Mutating a nanobody against a DUF1488 family protein

The target is a DUF1488 family protein from Pigmentiphaga litoralis.

Target sequence: MTFDVTARPDAEGVSFRMHFPDGPGDARVTALVLKEYFGASGSPDTLLEAYRANFRAIHAVAQQKALRGGQAGVTVETGDLKEWEIKGAAGVD

Starting nanobody, numbered sequentially rather than by an antibody scheme: QVQLQESGGGLVQAGGSLRLSCAASGNTSSIRYTGWYRQAPGKEREFVAAIFSDGDIYYADSVKGRFTISRDNAKNTVYLQMNSLKPEDTAVYYCASNFQKYWGQGTQVTVSS

The two are predicted to dock like this:
Amino acid sequence: MTFDVTARPDAEGVSFRMHFPDGPGDARVTALVLKEYFGASGSPDTLLEAYRANFRAIHAVAQQKALRGGQAGVTVETGDLKEWEIKGAAGVD
Amino acid sequence: QVQLQESGGGLVQAGGSLRLSCAASGNTSSIRYTGWYRQAPGKEREFVAAIFSDGDIYYADSVKGRFTISRDNAKNTVYLQMNSLKPEDTAVYYCASNFQKYWGQGTQVTVSS
């Protein structure tokens, strides 16, 4: 994935670039999401590993959030994961 | 692996009540989410209610005030108490868990006028 090389971890999460319908854009996923949903233990290296192992799900959630509020600067938070769980069933074939 | 089984459906008069159950078995400690969905003939499946492991609860607007979701962790069972039922509530009701990876077989609810 070409955007995997853009991912930057810090203590608070992982910043990355991804494809949105209107073109590439910036996004971020919080450390809390990576720890609670994707198994990270907390250091930046483990956050990055969790992001890389799960980027399809993280990108899908970021895409859904961008559709509601605009594209740039999307941050994926635990509330977004809950919403995706609810709406995914409604839209999944 | 998680298995879900719905029960409690049936025929009821408009204005009546039913309680649906979603019993979970298998790796139940991994469940973060249980949601109720329904599908009437010729319509798309729609969200009804959900409960998350941290206690957050959500309802579709069409059922707020009439339906109540609850959980009994000792029995690994989520309940949907349906009060003030209307003919438009007639549907097959399904429970689902964890990004809707796990689904029950469905239980029919029929509300007669």
């Amino acid at each position: 994935m070409t955007f995997d090389v853009t991912a930057r971890p810090d203590a608070e999460g992982v910043s990355f670039r991804m494809h949105f319908p209107d073109g590439p854009g910036d996004a971020r996923v919080t450390a809390l999401v990576l720890k609670e949903y994707f198994g990270a233990s907390g250091s930046p290296d483990t956050l990055l590993e969790a992001y890389r192992a799960n980027f399809r799900a993280i990108h899908a959630v970021a895409q859904q959030k961008a559709l509601r509020g605009g594209q740039a600067g999307v941050t994926v938070e635990t509330g977004d994961l809950k919403e995706w769980e609810i709406k995914g069933a409604a839209g999944v074939d | 692996q998680v298995q879900l089984q719905e029960s409690g459906g049936g025929l009821v008069q408009a204005g009546g009540s039913l309680r649906l159950s979603c019993a979970a078995s298998g790796n139940t400690s991994s469940i973060r989410y249980t949601g109720w969905y329904r599908q009437a003939p010729g319509k798309e499946r729609e969200f009804v209610a959900a409960i998350f492991s941290d206690g957050d609860i959500y309802y579709a607007d069409s059922v707020k005030g009439r339906f109540t979701i609850s959980r009994d962790n000792a029995k690994n069972t989520v309940y949907l108490q349906m009060n003030s039922l209307k003919p438009e509530d007639t549907a097959v009701y399904y429970c689902a868990s964890n990004f809707q990876k796990y689904w029950g077989q469905g239980t029919q609810v029929t509300v007669s006028s």

All structures and binding effects described here are computed predictions, not measurements.

The variant combining Tyr33Met, Ala50Trp, Phe52Tyr and Phe99Asn looks like a worse predicted binder than the starting design, which is the reference until something improves on it. In the reference, nanobody Tyr33 in CDR1 and Phe52 in CDR2 rest against target Glu85 and Ile86, Ala50 grazes that isoleucine, and Phe99 in CDR3 lies against target Leu81, Trp84 and Glu85. The variant cannot be placed reliably on the target. Lost rings or crowding by tryptophan could be responsible, but no single mutation can be blamed.

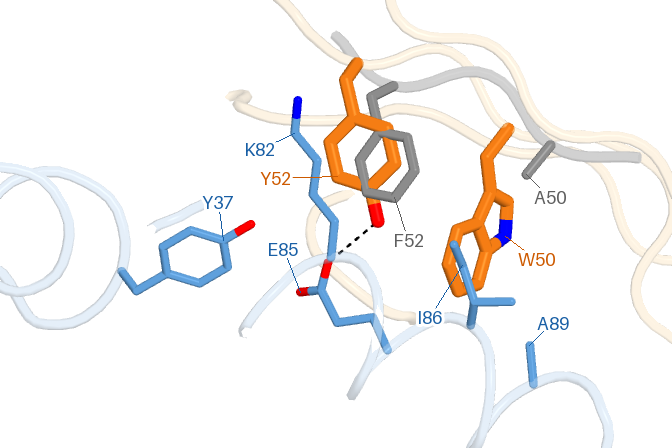
Phe52Tyr and Ala50Trp, with old side chains in gray, new ones in orange, and target Tyr37, Lys82, Glu85, Ile86 and Ala89 in blue. The close-ups each come from a single predicted structure, whose polar contacts are dashed; the text goes by what most predictions agree on, which may be fewer bonds.

Grafting Phe99Ile alone onto the reference loosens its predicted grip on the target. Isoleucine keeps this CDR3 position hydrophobic but replaces a flat ring with a branched chain. Its contacts are uncertain, though the result suggests that hydrophobicity is not enough beside target Trp84 and Glu85.

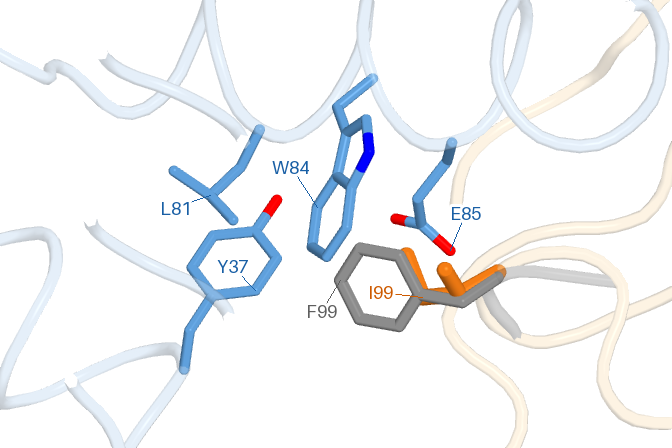
Phe99Ile, laid onto the reference pose, with target Tyr37, Leu81, Trp84 and Glu85.

For Gln100Asn, the prediction reads: probably a neutral change. Gln100, in CDR3, hydrogen-bonds to the backbone of target Glu85 and Ala89 and touches Gly88, where a helix gives way to a loop. Asparagine offers the same amide on a shorter arm, but without a dependable pose we cannot tell whether the bonds survive. The reference keeps glutamine.

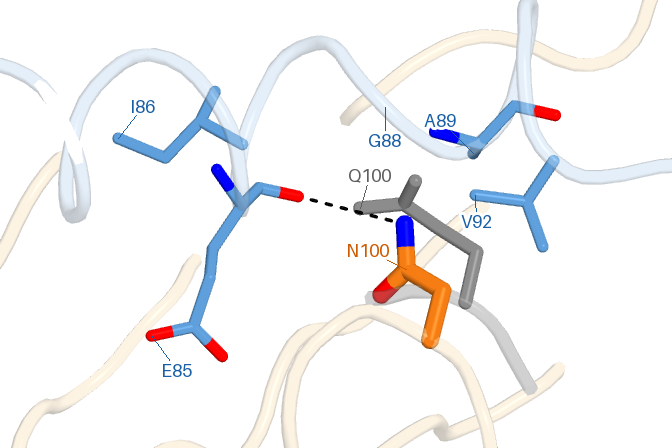
Gln100Asn with target Glu85, Ile86, Gly88, Ala89 and Val92.

The Asp54Pro variant is modelled as a worse binder than the reference. Asp54, in CDR2, forms a salt bridge with target Lys82. Proline removes the negative charge and restricts the backbone, and since the variant has no clear placement, either effect could be the cause.

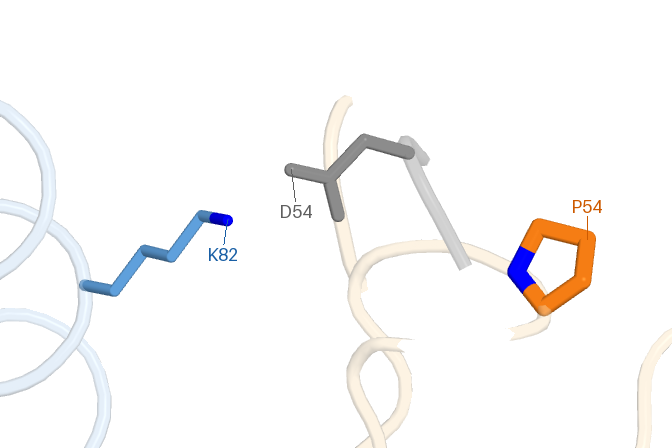
Asp54Pro, superimposed on the reference pose, with target Lys82.

Introducing Phe52Leu weakens the expected hold on the target. The CDR2 ring spans target Lys82, Glu85 and Ile86, neighbours on one face of a helix. Even charged residues offer carbon-rich stems for a ring to lie on. Leucine may cover this surface less well, although its own contacts are unresolved.

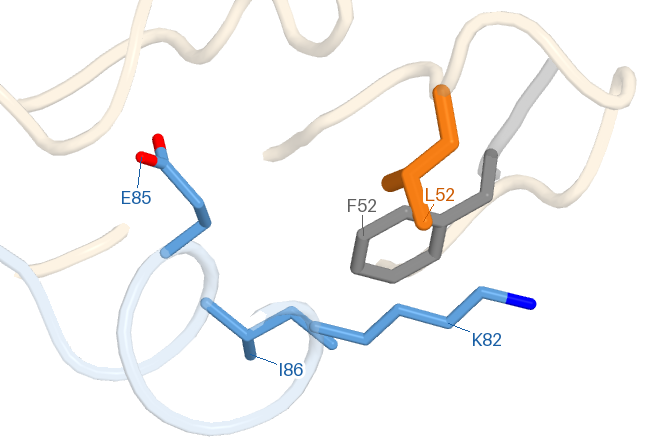
Phe52Leu with target Lys82, Glu85 and Ile86.

The computed verdict on Phe99Tyr: probably neutral. The CDR3 ring still lies against target Trp84 and Glu85, and its backbone still hydrogen-bonds to Glu85, but it trades target Leu81 for target Tyr37. Nanobody Arg32 also gains a salt bridge with target Glu85. The site seems to tolerate a ring with a polar tip, yet the new contacts bring no net advantage, and Phe99 stays.

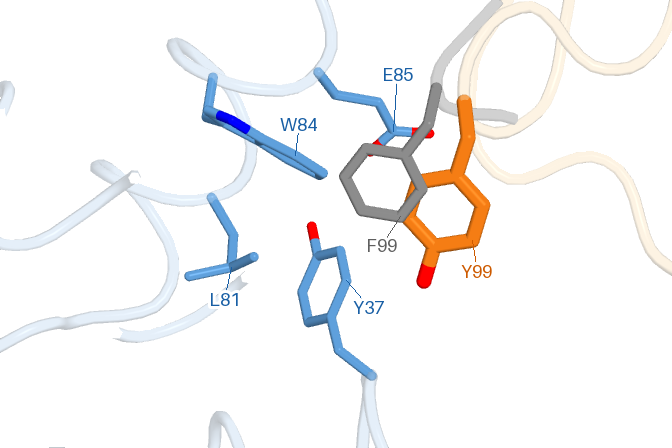
Phe99Tyr with target Tyr37, Leu81, Trp84 and Glu85.

The variant carrying Tyr33Met, Ala50Ile, Asp56Glu and Gln100Trp looks worse than the reference in predicted binding. It removes the CDR1 ring beside target Glu85 and Ile86, adds bulk near that isoleucine, and lengthens the CDR2 acid paired with target Lys82. It also puts a large indole where a CDR3 amide bonds to the target backbone. No trustworthy pose emerges, and these effects cannot be separated.

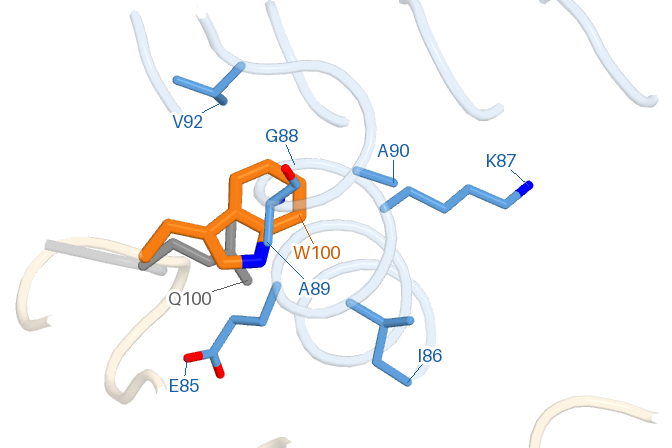
Gln100Trp, laid onto the reference pose, with target Glu85 through Ala90 and Val92.

Placing Asp54Tyr in the reference loosens its modelled grip. Tyrosine can form hydrogen bonds, but it is bulky and lacks the charge that pairs this CDR2 position with target Lys82. Where the ring would settle is unclear, but it apparently does not make up for the aspartate.

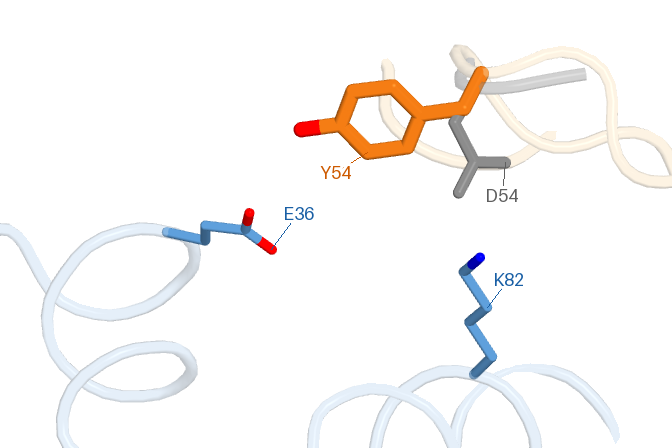
Asp54Tyr, overlaid on the reference pose, with target Glu36 and Lys82.

For Asp54Leu, the prediction is probably a worse binder. Leucine branches much as aspartate does, but its side chain offers target Lys82 neither a charge nor a hydrogen bond. The pose is again uncertain. Taken with proline and tyrosine, the result suggests that this position prefers a small polar side chain.

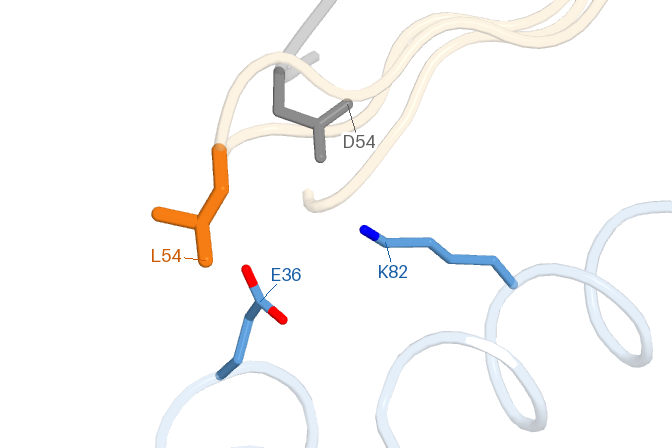
Asp54Leu with target Glu36 and Lys82.

The variant with Ser29Asp, Tyr33Arg, Asp56Glu and Gln100His is predicted to bind less well than the reference. Ser29, in CDR1, has no lasting contact with the target. The other mutations alter the ring against target Glu85 and Ile86, the acid at target Lys82 and the amide bonded to the target backbone. The new contacts cannot be read. Every combination so far removes the ring at nanobody position 33, which is suggestive but does not isolate it.

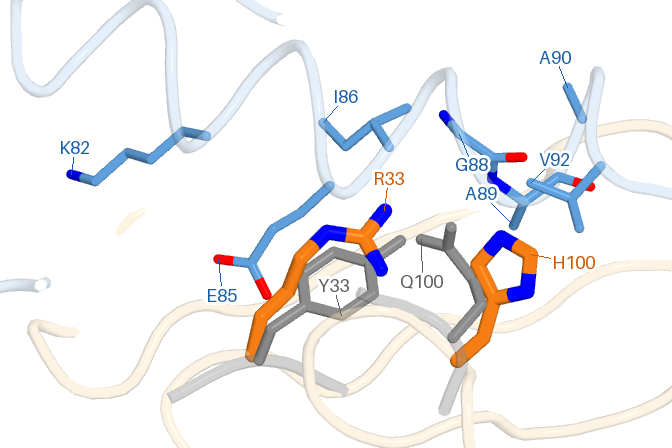
Gln100His and Tyr33Arg, laid onto the reference pose, with target residues including Lys82, Glu85, Ile86, Gly88 and Ala89.

Grafting Asp56Leu onto the reference reduces its computed hold on the target. Like nearby Asp54 in CDR2, Asp56 forms a salt bridge with target Lys82, which leucine cannot do. The variant yields no reliable geometry, but the lost charge pairing is a plausible explanation.

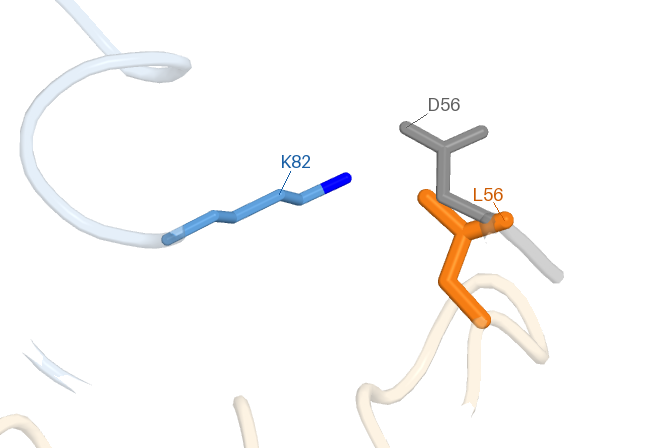
Asp56Leu with target Lys82.

On Arg32Asn, the prediction reads: probably a weaker binder. Arg32, in CDR1, leans against target Tyr37. Arginine's long stem and flat guanidinium group suit an aromatic neighbour, and the much shorter asparagine may not reach it, though no firm pose confirms this. The starting design remains the reference.

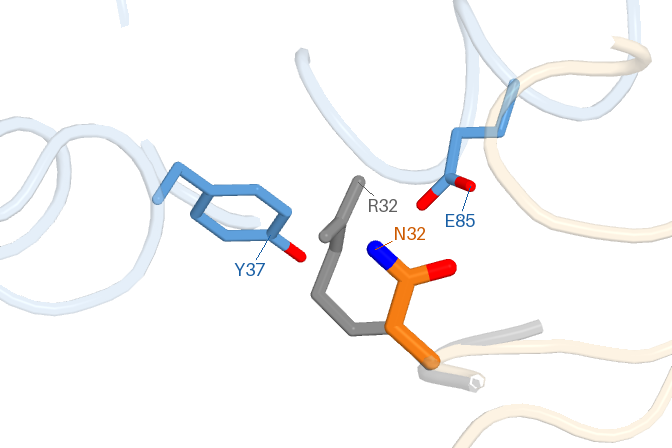
Arg32Asn, superimposed on the reference pose, with target Tyr37 and Glu85.

The Phe99His variant looks like a better predicted binder and becomes the new reference. The CDR3 residue keeps its contact with target Trp84 and its backbone hydrogen bond to Glu85, while its other packing shifts from target Leu81 and Glu85 to Gly88 and Ala89. It now hydrogen-bonds to the backbone of target Trp84 and Ala89, and to the Trp84 side chain. Imidazole is flat like a phenyl ring but can donate and accept hydrogen bonds, which probably suits the exposed backbone at the end of this helix.

The effects spread beyond CDR3. Nanobody Arg32 gains contact with target Phe38 and a salt bridge with Glu85, nanobody Asp54 gains a hydrogen bond to target Tyr37, and nanobody Tyr33 loses touch with target Ile86. The same salt bridge appears in the neutral Phe99Tyr variant, so it is unlikely to explain the gain alone.

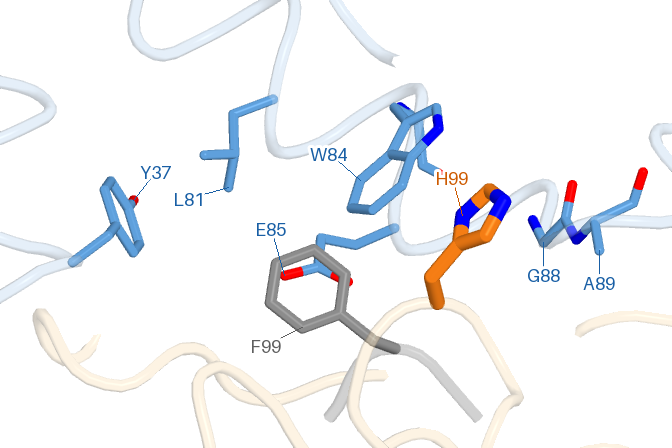
Phe99His with target Tyr37, Leu81, Trp84, Glu85, Gly88 and Ala89.

Adding Phe52Leu to this His99 reference greatly loosens its predicted grip, so phenylalanine stays. The CDR2 ring here touches target Tyr37 as well as Lys82, Glu85 and Ile86, linking separate helical segments. The leucine variant again cannot be positioned with confidence. The penalty is larger than before, perhaps because more of the interface now depends on the ring.

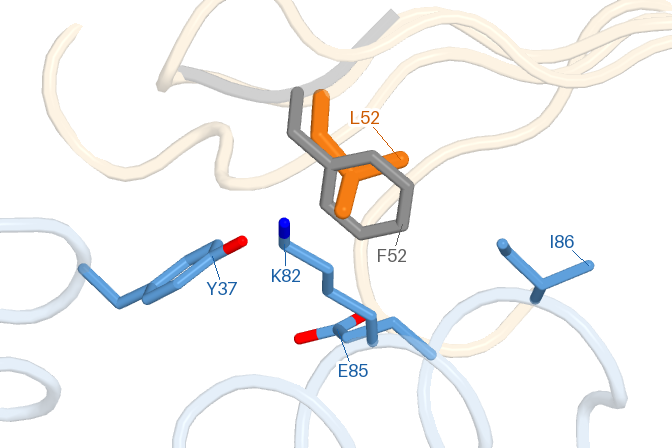
Phe52Leu with target Tyr37, Lys82, Glu85 and Ile86.

For Tyr33Phe, Ser53Ile, Tyr58Glu and Asn98Gln together, the computed verdict is probably a better binder, and all four pass into the reference. In CDR1, Phe33 gives up tyrosine's hydrogen bond to the target Glu85 backbone but lies against both Glu85 and Ile86. In CDR2, Ile53 exchanges serine's hydrogen bond to the target Glu36 backbone for nonpolar contact with target Tyr37. Nanobody Glu58 still touches target Ile86 but loses tyrosine's contact with Lys82. In CDR3, Gln98 only brushes target Glu85, as asparagine does.

Meanwhile, nanobody Arg32 trades its salt bridge for a hydrogen bond to the backbone of target Tyr37. Nanobody Asp54 loses its bond to that tyrosine, and Asp56 no longer packs against target Lys82. Better hydrophobic fit may outweigh these losses, but the credit belongs to the set.

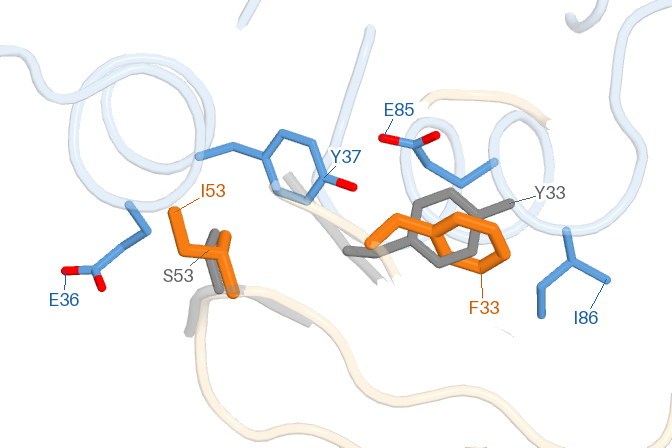
Tyr33Phe and Ser53Ile with target Glu36, Tyr37, Glu85 and Ile86.

The Ile57Thr variant looks neither better nor worse than the reference in predicted binding. Neither side chain at this CDR2 position engages the target consistently, which fits the result. Nanobody Ala50 gains contact with target Ile86 to no evident benefit, and Ile57 is retained.

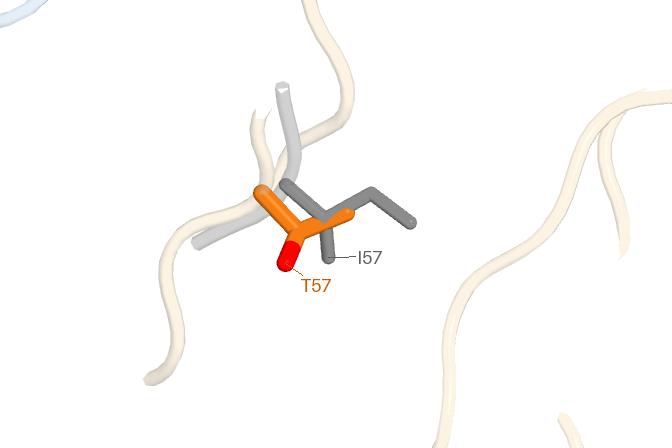
Ile57Thr, with no target residue near enough to be drawn.

Grafting Asp54Asn onto the reference improves its modelled grip, and the mutation is carried forward. The CDR2 residue gives up its salt bridge with target Lys82 and instead nestles against target Glu36 and Tyr37, hydrogen-bonding to both. Nanobody Glu58 now joins Asp56 in pairing with the lysine. A neutral amide probably sits more comfortably beside the target's glutamate than an acid does. In this background, position 54 seems to need compact polarity more than charge, which also fits the earlier results with proline, tyrosine and leucine.

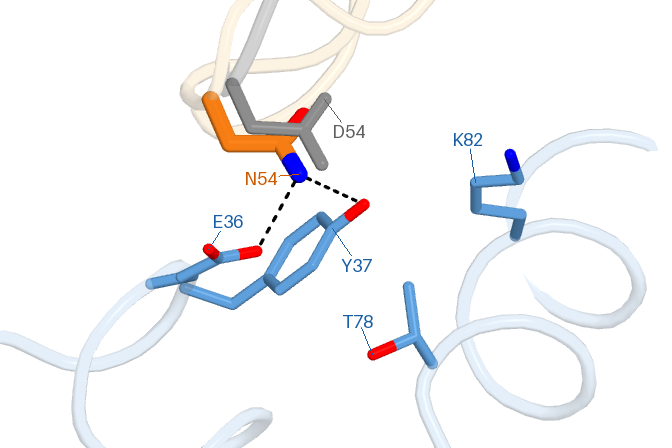
Asp54Asn with target Glu36, Tyr37, Thr78 and Lys82.

For the combination of Phe52Leu, Asn54Pro, Asp56Phe and Glu58Ser, the prediction reads: probably a far worse binder. CDR2 loses the ring that spans the target helices, the amide bonded to target Glu36 and Tyr37, and the acids paired with target Lys82. No dependable pose remains. Phe52Leu is harmful alone in earlier backgrounds and likely contributes, but each mutation's share is unknown. None is kept.

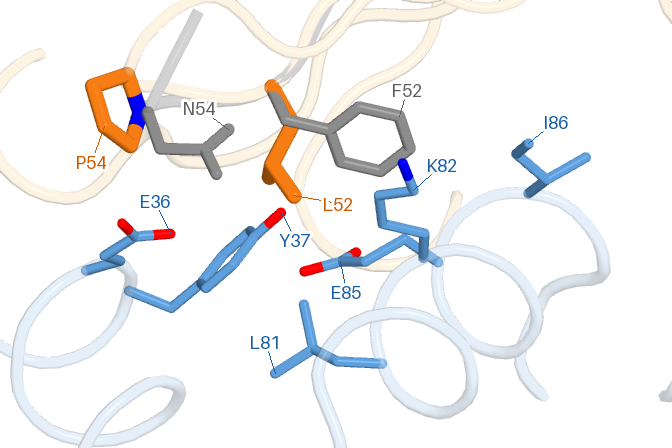
Phe52Leu and Asn54Pro, laid onto the reference pose, with target Glu36, Tyr37, Leu81, Lys82, Glu85 and Ile86.

The best design overall carries Tyr33Phe, Ser53Ile, Asp54Asn, Tyr58Glu, Asn98Gln and Phe99His. It is predicted to bind far better than the starting nanobody, with moderate confidence in the modelled interface.

Final sequence: QVQLQESGGGLVQAGGSLRLSCAASGNTSSIRFTGWYRQAPGKEREFVAAIFINGDIEYADSVKGRFTISRDNAKNTVYLQMNSLKPEDTAVYYCASQHQKYWGQGTQVTVSS

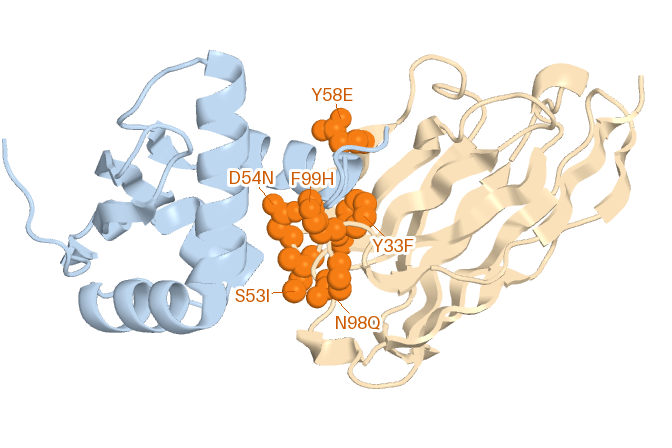
The whole final complex, with the target in pale blue, the nanobody in pale orange, and side chains that differ from the start as orange spheres.

The predictions favor a binder that covers the target helix around Lys82, Glu85 and Ile86 with aromatic rings. Nanobody Phe52 has the clearest support, with Phe33 alongside it. The framework helps too: nanobody Phe47 rests on target Ile86, and the nanobody's own Tyr37 hydrogen-bonds to that residue's backbone. Where the helix ends, the preference is for a hydrogen-bonding ring, nanobody His99, beside an amide at position 100.

Around target Glu36, Tyr37 and Phe38, the favored nanobody has a long arginine at 32 and a small neutral amide at 54, plus a hydrophobic Ile53 whose separate contribution is untested. Target Lys82 is best met by acids, supplied by nanobody Asp56 and Glu58. The changes to avoid, by these predictions, are aliphatic replacements for the rings at 52 and 99, a short side chain at 32, proline or bulky, largely nonpolar residues at 54, and a hydrophobic residue in place of the acid at 56.